A nanobody on the lysine-rich face of an FMN-binding domain protein

Let's begin with the surface that the binder covers. The target is an FMN-binding domain protein from Ilyobacter, and the sequence used here may be one domain of it. The covered face is built mostly from strands, with a loop along one edge and a helix nearby. It is rich in lysine, but aromatic side chains lie among the charges, and so do a few acidic ones. A binder here has to find greasy footholds between charged groups.

The target sequence is: MKKILIGIFVISSLAFGKLQDGKYYVEAEKAEWGWKPFTYMVVKNSEIIEVKHDRKNKKGEIATKDKKYNQSMAKKQGIGIKDAVSKLERDFMKSKDIEEIDSIAGATSTSKEFKAMMRYLVHKAEKGQSGQYKIPNKELK

The binder is a nanobody, a single antibody domain of 115 residues, and both chains are numbered sequentially from their first residue. The starting design is: QVQLVESGGGLVQAGGSLRLSCAASGFTPMSWDMYWYRQAPGKEREWVAAISSFDGTTEYADSVKGRFTISRDNAKNTVYLQMNSLKPEDTAVYYCYVIIEGQYWGQGTQVTVSA

Predicted complex (target, then binder):
Amino acid sequence: MKKILIGIFVISSLAFGKLQDGKYYVEAEKAEWGWKPFTYMVVKNSEIIEVKHDRKNKKGEIATKDKKYNQSMAKKQGIGIKDAVSKLERDFMKSKDIEEIDSIAGATSTSKEFKAMMRYLVHKAEKGQSGQYKIPNKELK
Amino acid sequence: QVQLVESGGGLVQAGGSLRLSCAASGFTPMSWDMYWYRQAPGKEREWVAAISSFDGTTEYADSVKGRFTISRDNAKNTVYLQMNSLKPEDTAVYYCYVIIEGQYWGQGTQVTVSA
């Protein structure tokens, strides 16, 4: 799996411009429904080696680690945020093409946020602009 | 590299005041949501205060509201917790905390409030 992903990293460079090494972070400007999505990405040797997506509340607590949040979402939507995020991250690391990532049934908002934030971070990495950013909430819909 | 270093803790009598400082490096505290947490002996770490990067709105745990104030000084890359009207139940190790490219905690500063 990891070797194939490394090989796919080389192929995925054809779908993106050359990525500059560094750490790239973005979060929404405002919380919605008490939670603010965020994503970070690490590029090393011109390849994406790590991606993490989650949400944080006003206390800085993490959605994928909040049992009540996950249980409530799973009951209402058929999947909790921890499982949805894990699948989105795995699917992206497998293909390295954000446009090939399917939305997850029951997690459409999470899927849209992940895809928009990853497009934003890849764009920054193509310009060599590592760092921490804010993105307007309207761009996540 | 993101680092947080707390200072300003100490021993103080009930009713007294302290100001805690959190020196930040590797990011600009003004641009990010910043938090204070505390942990009393034998208890779980609990949230104390937050300041929003979006609009500077502050939030506080009910137990400290009206007595504690979170603030920041961009020129010094420092976040503060002004603690007034201290009570013995405020005795704890106080931690500065941020989420950027991971969860980062300082090593903590001890506050002890004597009766």
């Amino acid at each position: 799996m990891k070797k194939i992903l490394i090989g796919i990293f080389v192929i995925s460079s054809l779908a993106f411009g050359k990525l500059q090494d560094g750490k790239y972070y973005v979060e929404a400007e405002k919380a919605e429904w008490g939670w603010k999505p965020f994503t970070y990405m690490v590029v090393k040797n011109s390849e994406i080696i790590e991606v993490k997506h989650d949400r944080k509340n006003k206390k800085g607590e993490i959605a994928t680690k909040d049992k009540k949040y996950n249980q409530s979402m799973a009951k209402k939507q058929g999947i909790g945020i921890k499982d949805a995020v894990s699948k989105l991250e795995r699917d992206f690391m497998k293909s390295k093409d954000i446009e090939e990532i399917d939305s997850i049934a029951g997690a459409t908002s999470t899927s849209k946020e992940f895809k928009a934030m990853m497009r934003y971070l890849v764009h920054k990495a193509e310009k060599g602009q590592s760092g921490q950013y804010k993105i307007p909430n309207k761009e996540l819909k | 590299q993101v680092q947080l270093v707390e200072s300003g803790g100490g021993l103080v009598q009930a009713g007294g005041s302290l100001r805690l400082s959190c020196a930040a490096s590797g990011f600009t505290p003004m641009s990010w949501d910043m938090y204070w947490y505390r942990q009393a002996p034998g208890k779980e770490r609990e949230w104390v205060a937050a300041i929003s990067s979006f609009d500077g709105t502050t939030e506080y745990a009910d137990s400290v509201k009206g007595r504690f104030t979170i603030s920041r000084d961009n020129a010094k890359n420092t976040v503060y917790l002004q603690m007034n009207s201290l009570k013995p139940e405020d005795t704890a190790v106080y931690y500065c905390y941020v989420i950027i490219e991971g969860q980062y905690w300082g090593q903590g500063t001890q506050v002890t409030v004597s009766a």

In the starting model, three regions of the target matter. The first is the strand surface around Tyr25, Glu27 and the stretch from Gln132 to Lys134, where the binder's Trp32, in CDR1, lies. The second is the loop from Lys58 to Ile62, met by the binder's Tyr35, Trp47, Tyr97 and Gln103. Between them, Ile99 in CDR3 reaches the target's Phe38, Lys56 and Gly60, while its neighbour Ile100 touches Tyr25 and Gln132.

The structures and the outcomes alike are computed, not measured in the laboratory, and whether any of these designs really binds is unknown. Each trial is compared with the running best, which at first is the starting design.

Trial 1 combines W32V in CDR1 with Y97Q in CDR3. Predicted affinity is essentially unchanged, so the starting design remains the running best. Trp32 spreads over the target's Tyr25, Glu27, Gln132, Tyr133 and Lys134, while the much smaller Val32 keeps only Tyr25 and Gln132. At position 97, Tyr packs on Gly60 and its side chain hydrogen-bonds to that residue's backbone; Gln keeps the hydrogen bond but not the packing. Hydrogen bonds from Ser31 and Ser53 to Lys134 disappear, while Thr28 gains one to Gln132 through its backbone. The gains may offset the losses, but the pair doesn't tell us what either replacement does alone.

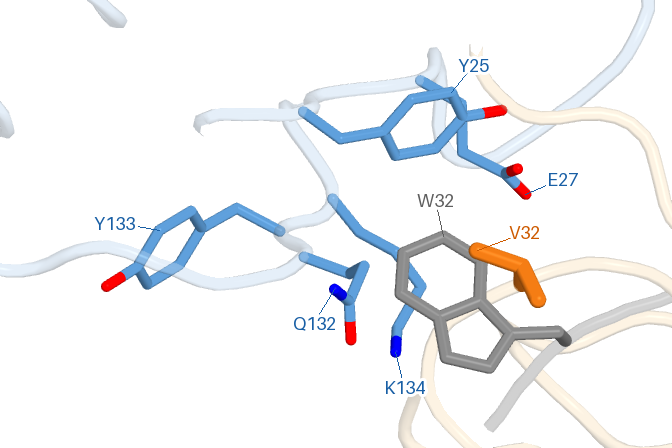
With the old side chain in gray, the new one in orange and the target in blue, this close-up shows W32V near Tyr25, Glu27, Gln132, Tyr133 and Lys134. Dashes in these pictures mark polar contacts in a single prediction; the text counts only contacts that most of the models share.

Trial 2 is Y35W, in CDR1 facing the target's loop. Again the prediction barely moves, and Tyr35 stays in the running best. Tyr35 packs on Lys59 and Gly60. The larger Trp35 keeps both, extends to Lys56 and Lys58, and adds a side-chain hydrogen bond to the backbone of Lys58. Meanwhile the binder's Glu59 no longer packs on Lys58. That loss may cancel part of the gain, though the contacts alone don't settle why so much added contact brings so little.

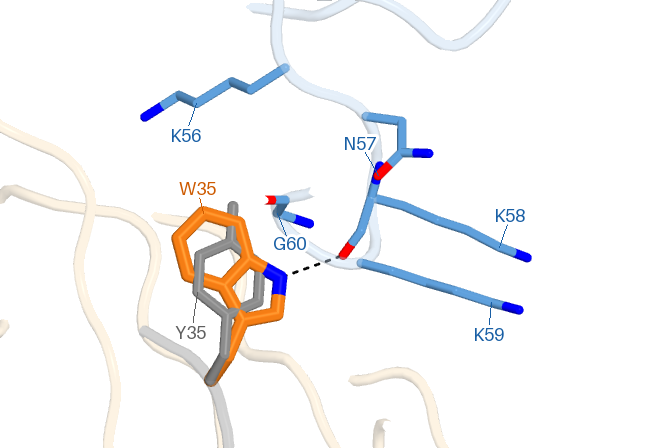
Close-up of Y35W beside the target's Lys56, Asn57, Lys58, Lys59 and Gly60.

Trial 3 is I99L, in the middle of CDR3. This replacement is predicted to boost binding, and the design carrying Leu99 becomes the running best. Ile99 packs on Phe38, Lys56 and Gly60 of the target, with a backbone hydrogen bond to Lys56. Leu99 gives up that hydrogen bond but keeps the packing and reaches Ile62 as well. The two side chains are equally greasy and differ only in shape, so a better fit among these neighbours is a plausible reason. The whole binder also shifts: Glu101 now packs on Tyr40, while Trp32 loses Glu27 and Lys134, so the benefit may not be entirely local.

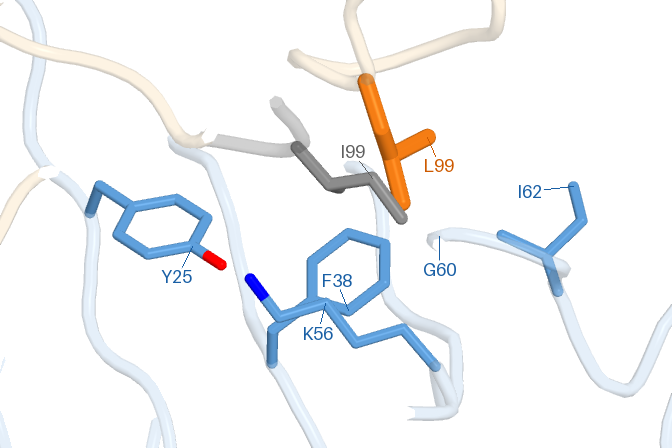
Close-up of I99L with the target's Tyr25, Phe38, Lys56, Gly60 and Ile62.

Trial 4 makes the same kind of swap one residue along, I100L. Here predicted affinity is lower, and Ile100 is kept. In the shifted pose, Ile100 packs on the target's Tyr40. Leu100 loses that contact and only grazes Tyr25, Phe38 and Gln132. Elsewhere there are gains, including a hydrogen bond from Trp32 to Gln132, but they don't make up the difference. The likely reason is lost packing on Tyr40: the same two side chains can suit neighbouring positions differently.

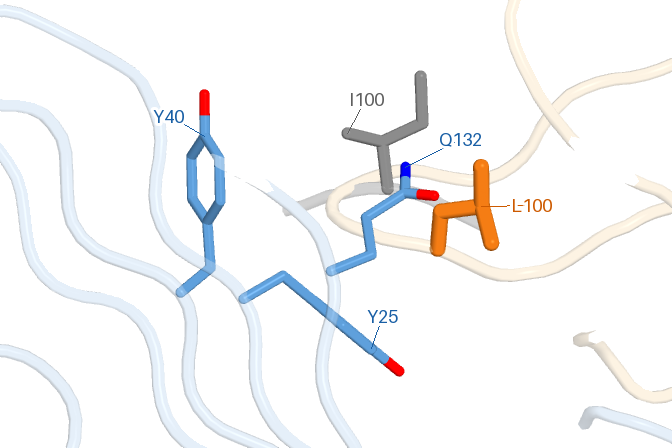
Close-up of I100L near the target's Tyr25, Tyr40 and Gln132.

Trial 5 is E101V, further along CDR3. The replacement is predicted to diminish binding, so Glu101 stays. Glu101 packs on the target's Tyr40 and Lys52, although it also sits near Glu50, a like charge that should be mildly unfavourable. Val101 removes the repulsion and keeps Tyr40, but loses Lys52. A plausible reading is that a short, greasy side chain is a poor match for a spot lined with charged groups.

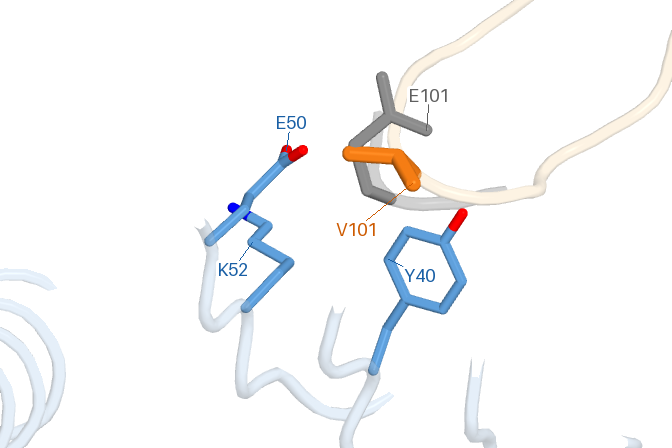
Close-up of E101V with the target's Tyr40, Glu50 and Lys52.

Trial 6 returns to position 99 with L99Y. Predicted affinity falls sharply, and Leu99 remains in the running best. Leu99 packs on Phe38, Lys56, Gly60 and Ile62 of the target; Tyr99 keeps only Phe38 and Ile62. Tyr is bulkier and carries a polar hydroxyl, and the model shows no new contact to repay what is lost. The size of the drop suggests that this pocket has little room for a large side chain.

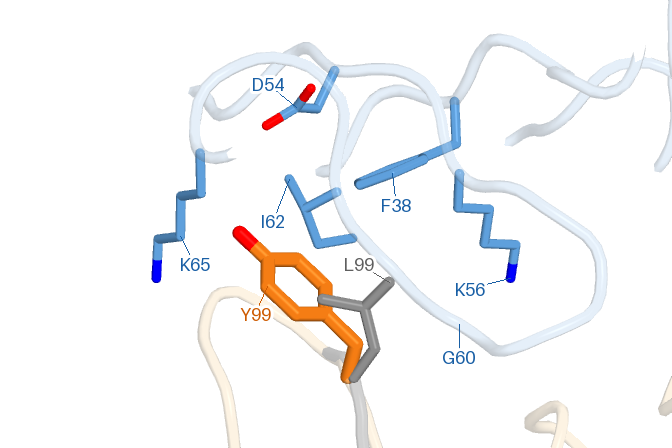
Close-up of L99Y among the target's Phe38, Asp54, Lys56, Gly60, Ile62 and Lys65.

Trial 7 joins M30F in CDR1 to Q103E near the end of CDR3. The outcome is level with the running best, which carries forward as it was. At position 30, neither Met nor Phe makes a steady contact with the target. At position 103, Gln packs on Ile62, while Glu gives up that packing for a salt bridge with Lys65. An acidic side chain is a natural partner for a lysine, yet the pair gains nothing overall. Perhaps the new charge pairing only pays for the packing it replaces.

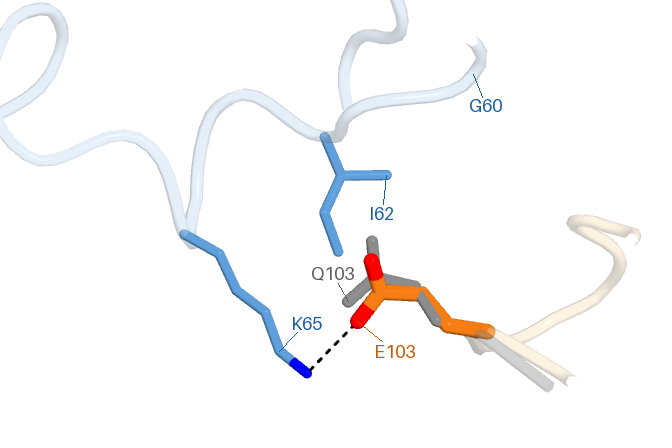
Close-up of Q103E with the target's Gly60, Ile62 and Lys65.

Trial 8 takes up position 97 on its own, with Y97L. There is no clear change in predicted binding, and Tyr97 is retained. Tyr97 packs on Gly60 and hydrogen-bonds to its backbone. Leu97 can't make that side-chain hydrogen bond, and it only brushes Lys59 and Gly60. However, the binder's Gln103 now supplies a hydrogen bond to the backbone of Gly60, which may compensate, even though Leu99 loses its packing on Phe38.

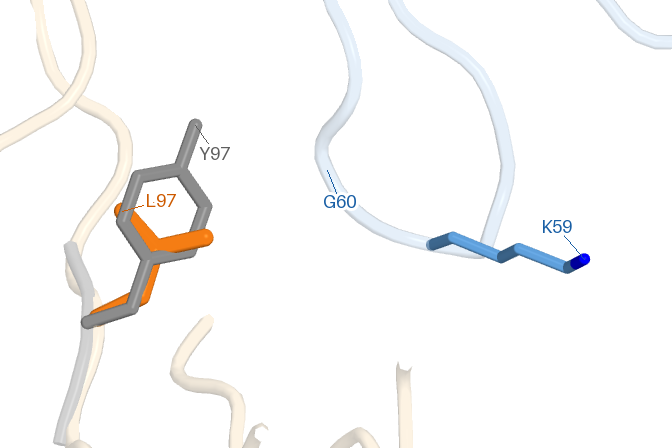
Close-up of Y97L beside the target's Lys59 and Gly60.

Trial 9 is Y97F, which removes only the hydroxyl from Tyr97. This time the replacement is predicted to diminish binding, and Tyr97 stays once more. Phe97 still packs on Gly60, but the hydrogen bond to that residue's backbone is gone, and no substitute appears. Set beside Trial 8, this suggests that it matters more to satisfy the backbone of Gly60 than to keep an aromatic ring there. Gln97, in Trial 1, also held that hydrogen bond.

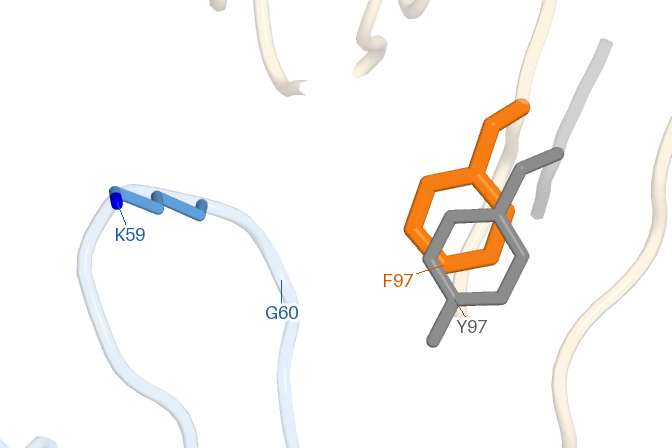
Close-up of Y97F beside the target's Lys59 and Gly60.

Trial 10 goes back to position 101 with E101F. Predicted affinity is lower, and Glu101 is kept. Phe101 holds on to Tyr40, adds packing on Lys23, and forms a backbone hydrogen bond to Tyr40. What it loses is Lys52. So a large greasy side chain fares no better here than the small one in Trial 5, in spite of its new contacts. Both lack the polar, charged end of Glu, and that is the simplest common explanation.

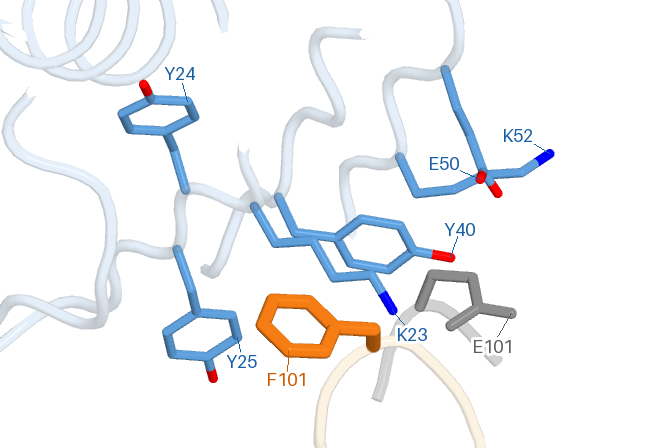
Close-up of E101F with the target's Lys23, Tyr24, Tyr25, Tyr40, Glu50 and Lys52.

Trial 11 moves to CDR2 with F54H. The computed effect is a loss of affinity, and the running best keeps Phe54. In that design Phe54 packs on the target's Lys134. His54 only skims Lys134 and Glu29. His is smaller and more polar than Phe, so it probably offers less greasy surface to lie against the long side chain of the lysine.

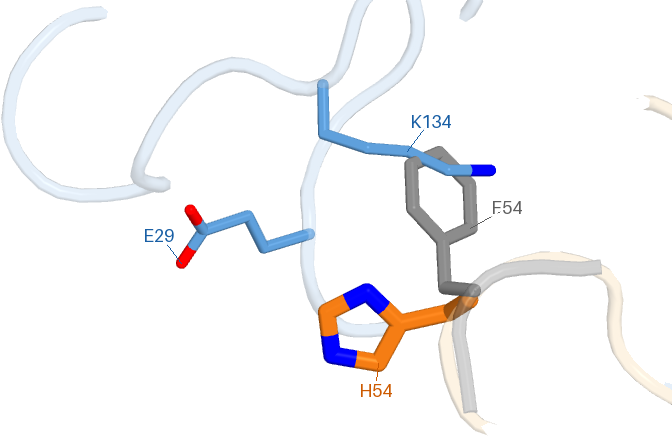
Close-up of F54H, with the old binder laid onto the new pose, near the target's Glu29 and Lys134.

Trial 12 pairs M30F with F54L. Binding is predicted to weaken, and neither replacement is carried forward. Phe30, like Met30, has no steady contact with the target, and Leu54 still packs on Lys134 as Phe54 does. The listed contacts therefore don't explain the loss. Leu lacks the flat aromatic ring of Phe, which may matter, but the two replacements came together and the blame can't be assigned.

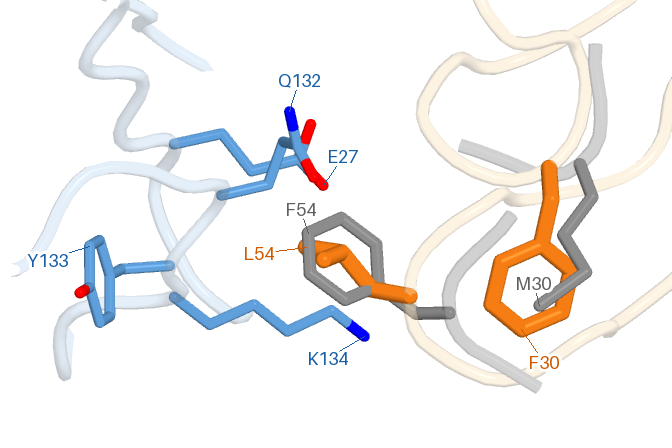
Close-up of F54L and M30F with the target's Glu27, Gln132, Tyr133 and Lys134.

Trial 13 combines S31I in CDR1 with E101D in CDR3. The pair is predicted to boost binding, and the design with Ile31 and Asp101 becomes the running best. Residue 31 hydrogen-bonds to Gln132 through its backbone both before and after, so its new side chain adds no listed contact of its own. Next to it, though, Met30 now packs on Lys23, Gly131 and Gln132. Asp101 keeps Tyr40, gives up Lys52 and packs on Glu50, still with a like charge close by. Asp is a shorter acid than Glu and may fit more neatly, but the trial can't divide the credit between the two replacements.

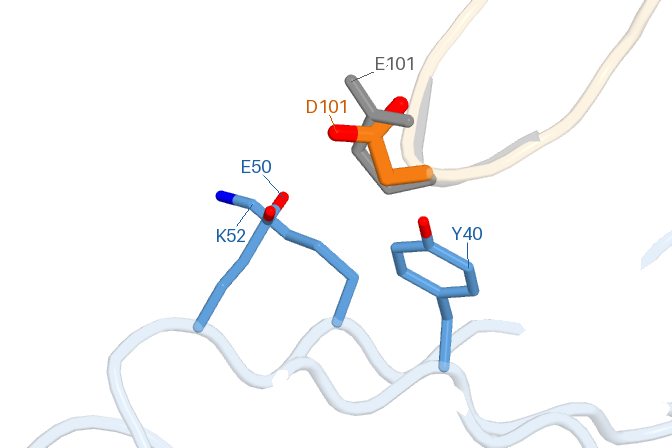
Close-up of E101D with the target's Tyr40, Glu50 and Lys52.

Trial 14 is D101N, a replacement of nearly the same size that removes the charge. The prediction is about even, so Asp101 stays. Asn101 packs on Tyr40, Glu50 and Lys52, and its side chain hydrogen-bonds to Glu50, where Asp101 faces a like charge. On paper that looks favourable, yet no overall benefit appears, and the contacts don't say why. A compact polar side chain seems to be tolerated here with or without the charge.

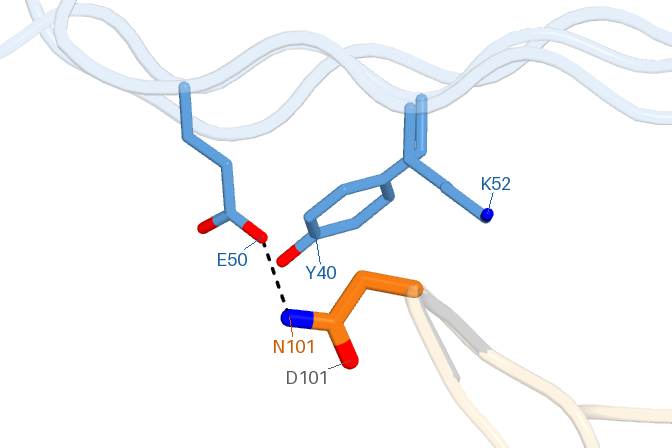
Close-up of D101N with the target's Tyr40, Glu50 and Lys52.

Trial 15 is F54Y, which adds a hydroxyl to the ring in CDR2. Predicted affinity is lower, and Phe54 is retained. In the current pose Phe54 packs on Glu27, Gln132, Tyr133 and Lys134 of the target, whereas Tyr54 keeps only Lys134. Met30 also loses its packing on Lys23, Gly131 and Gln132, though Ile31 picks up Gln132. The added polar group probably disturbs a snug greasy contact, and the neighbouring loop appears to move with it.

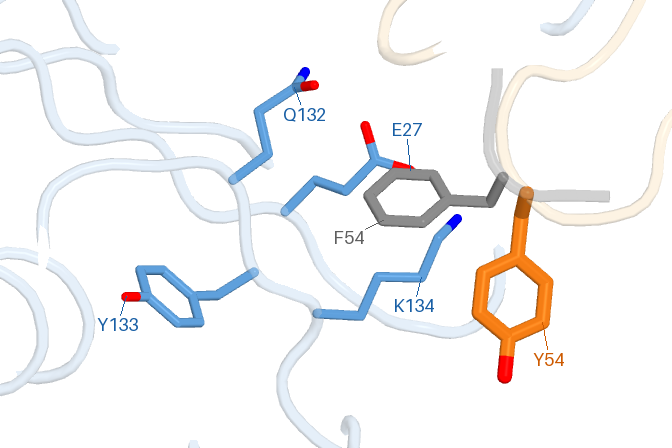
Close-up of F54Y with the target's Glu27, Gln132, Tyr133 and Lys134.

The overall best is therefore the design from Trial 13, which differs from the start by S31I, I99L and E101D. Its predicted affinity is far higher than that of the starting design, and the model of its interface is a confident one. Its sequence is: QVQLVESGGGLVQAGGSLRLSCAASGFTPMIWDMYWYRQAPGKEREWVAAISSFDGTTEYADSVKGRFTISRDNAKNTVYLQMNSLKPEDTAVYYCYVLIDGQYWGQGTQVTVSA

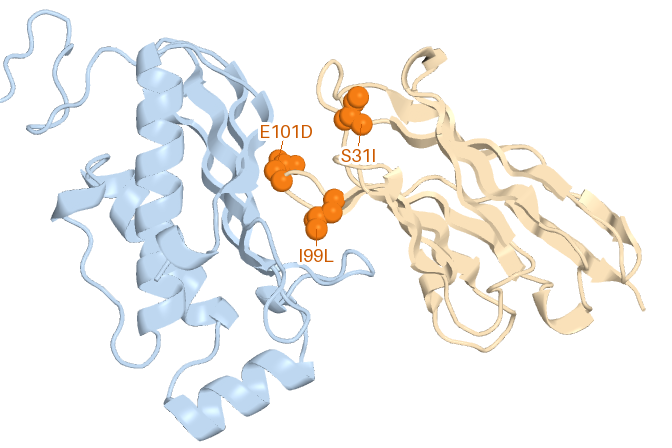
The whole final complex, with the target in pale blue, the binder in pale orange, and the side chains that differ from the start as orange spheres.

What, then, does this target want from a binder, as far as the predictions go? At the centre, they favor a medium-sized, greasy side chain at position 99, lying among Phe38, Lys56 and Ile62. Leu is preferred to Ile, and the bulkier, more polar Tyr is the one to avoid. At position 100, Ile is favored over Leu, apparently for its packing on Tyr40.

At position 101, beside Tyr40, Glu50 and Lys52, the predictions favor a polar side chain over a greasy one, whether small like Val or large like Phe. Asp and Asn come out level, and Asp's advantage over Glu is uncertain because S31I arrived with it. In CDR2, Phe54 is the best choice tried against the strand that ends at Lys134. His and Tyr, both more polar, are predicted to be weaker, and so is Leu, though that last case is clouded by M30F.

Along the loop, the backbone of Gly60 wants a hydrogen-bonding partner. Tyr97 provides one, and Gln103 may step in when residue 97 can't; Phe97, with no such replacement, is predicted to be weaker. Position 35 accepts Tyr or Trp equally well. A salt bridge to Lys65 from position 103 brought no net gain in the one pair that included it. On a face this rich in lysine it is tempting to add acids everywhere, but the predictions favor something more selective: well-fitted greasy contacts at the centre, polar groups where the surroundings are charged, and no hydrogen bond given up without a replacement.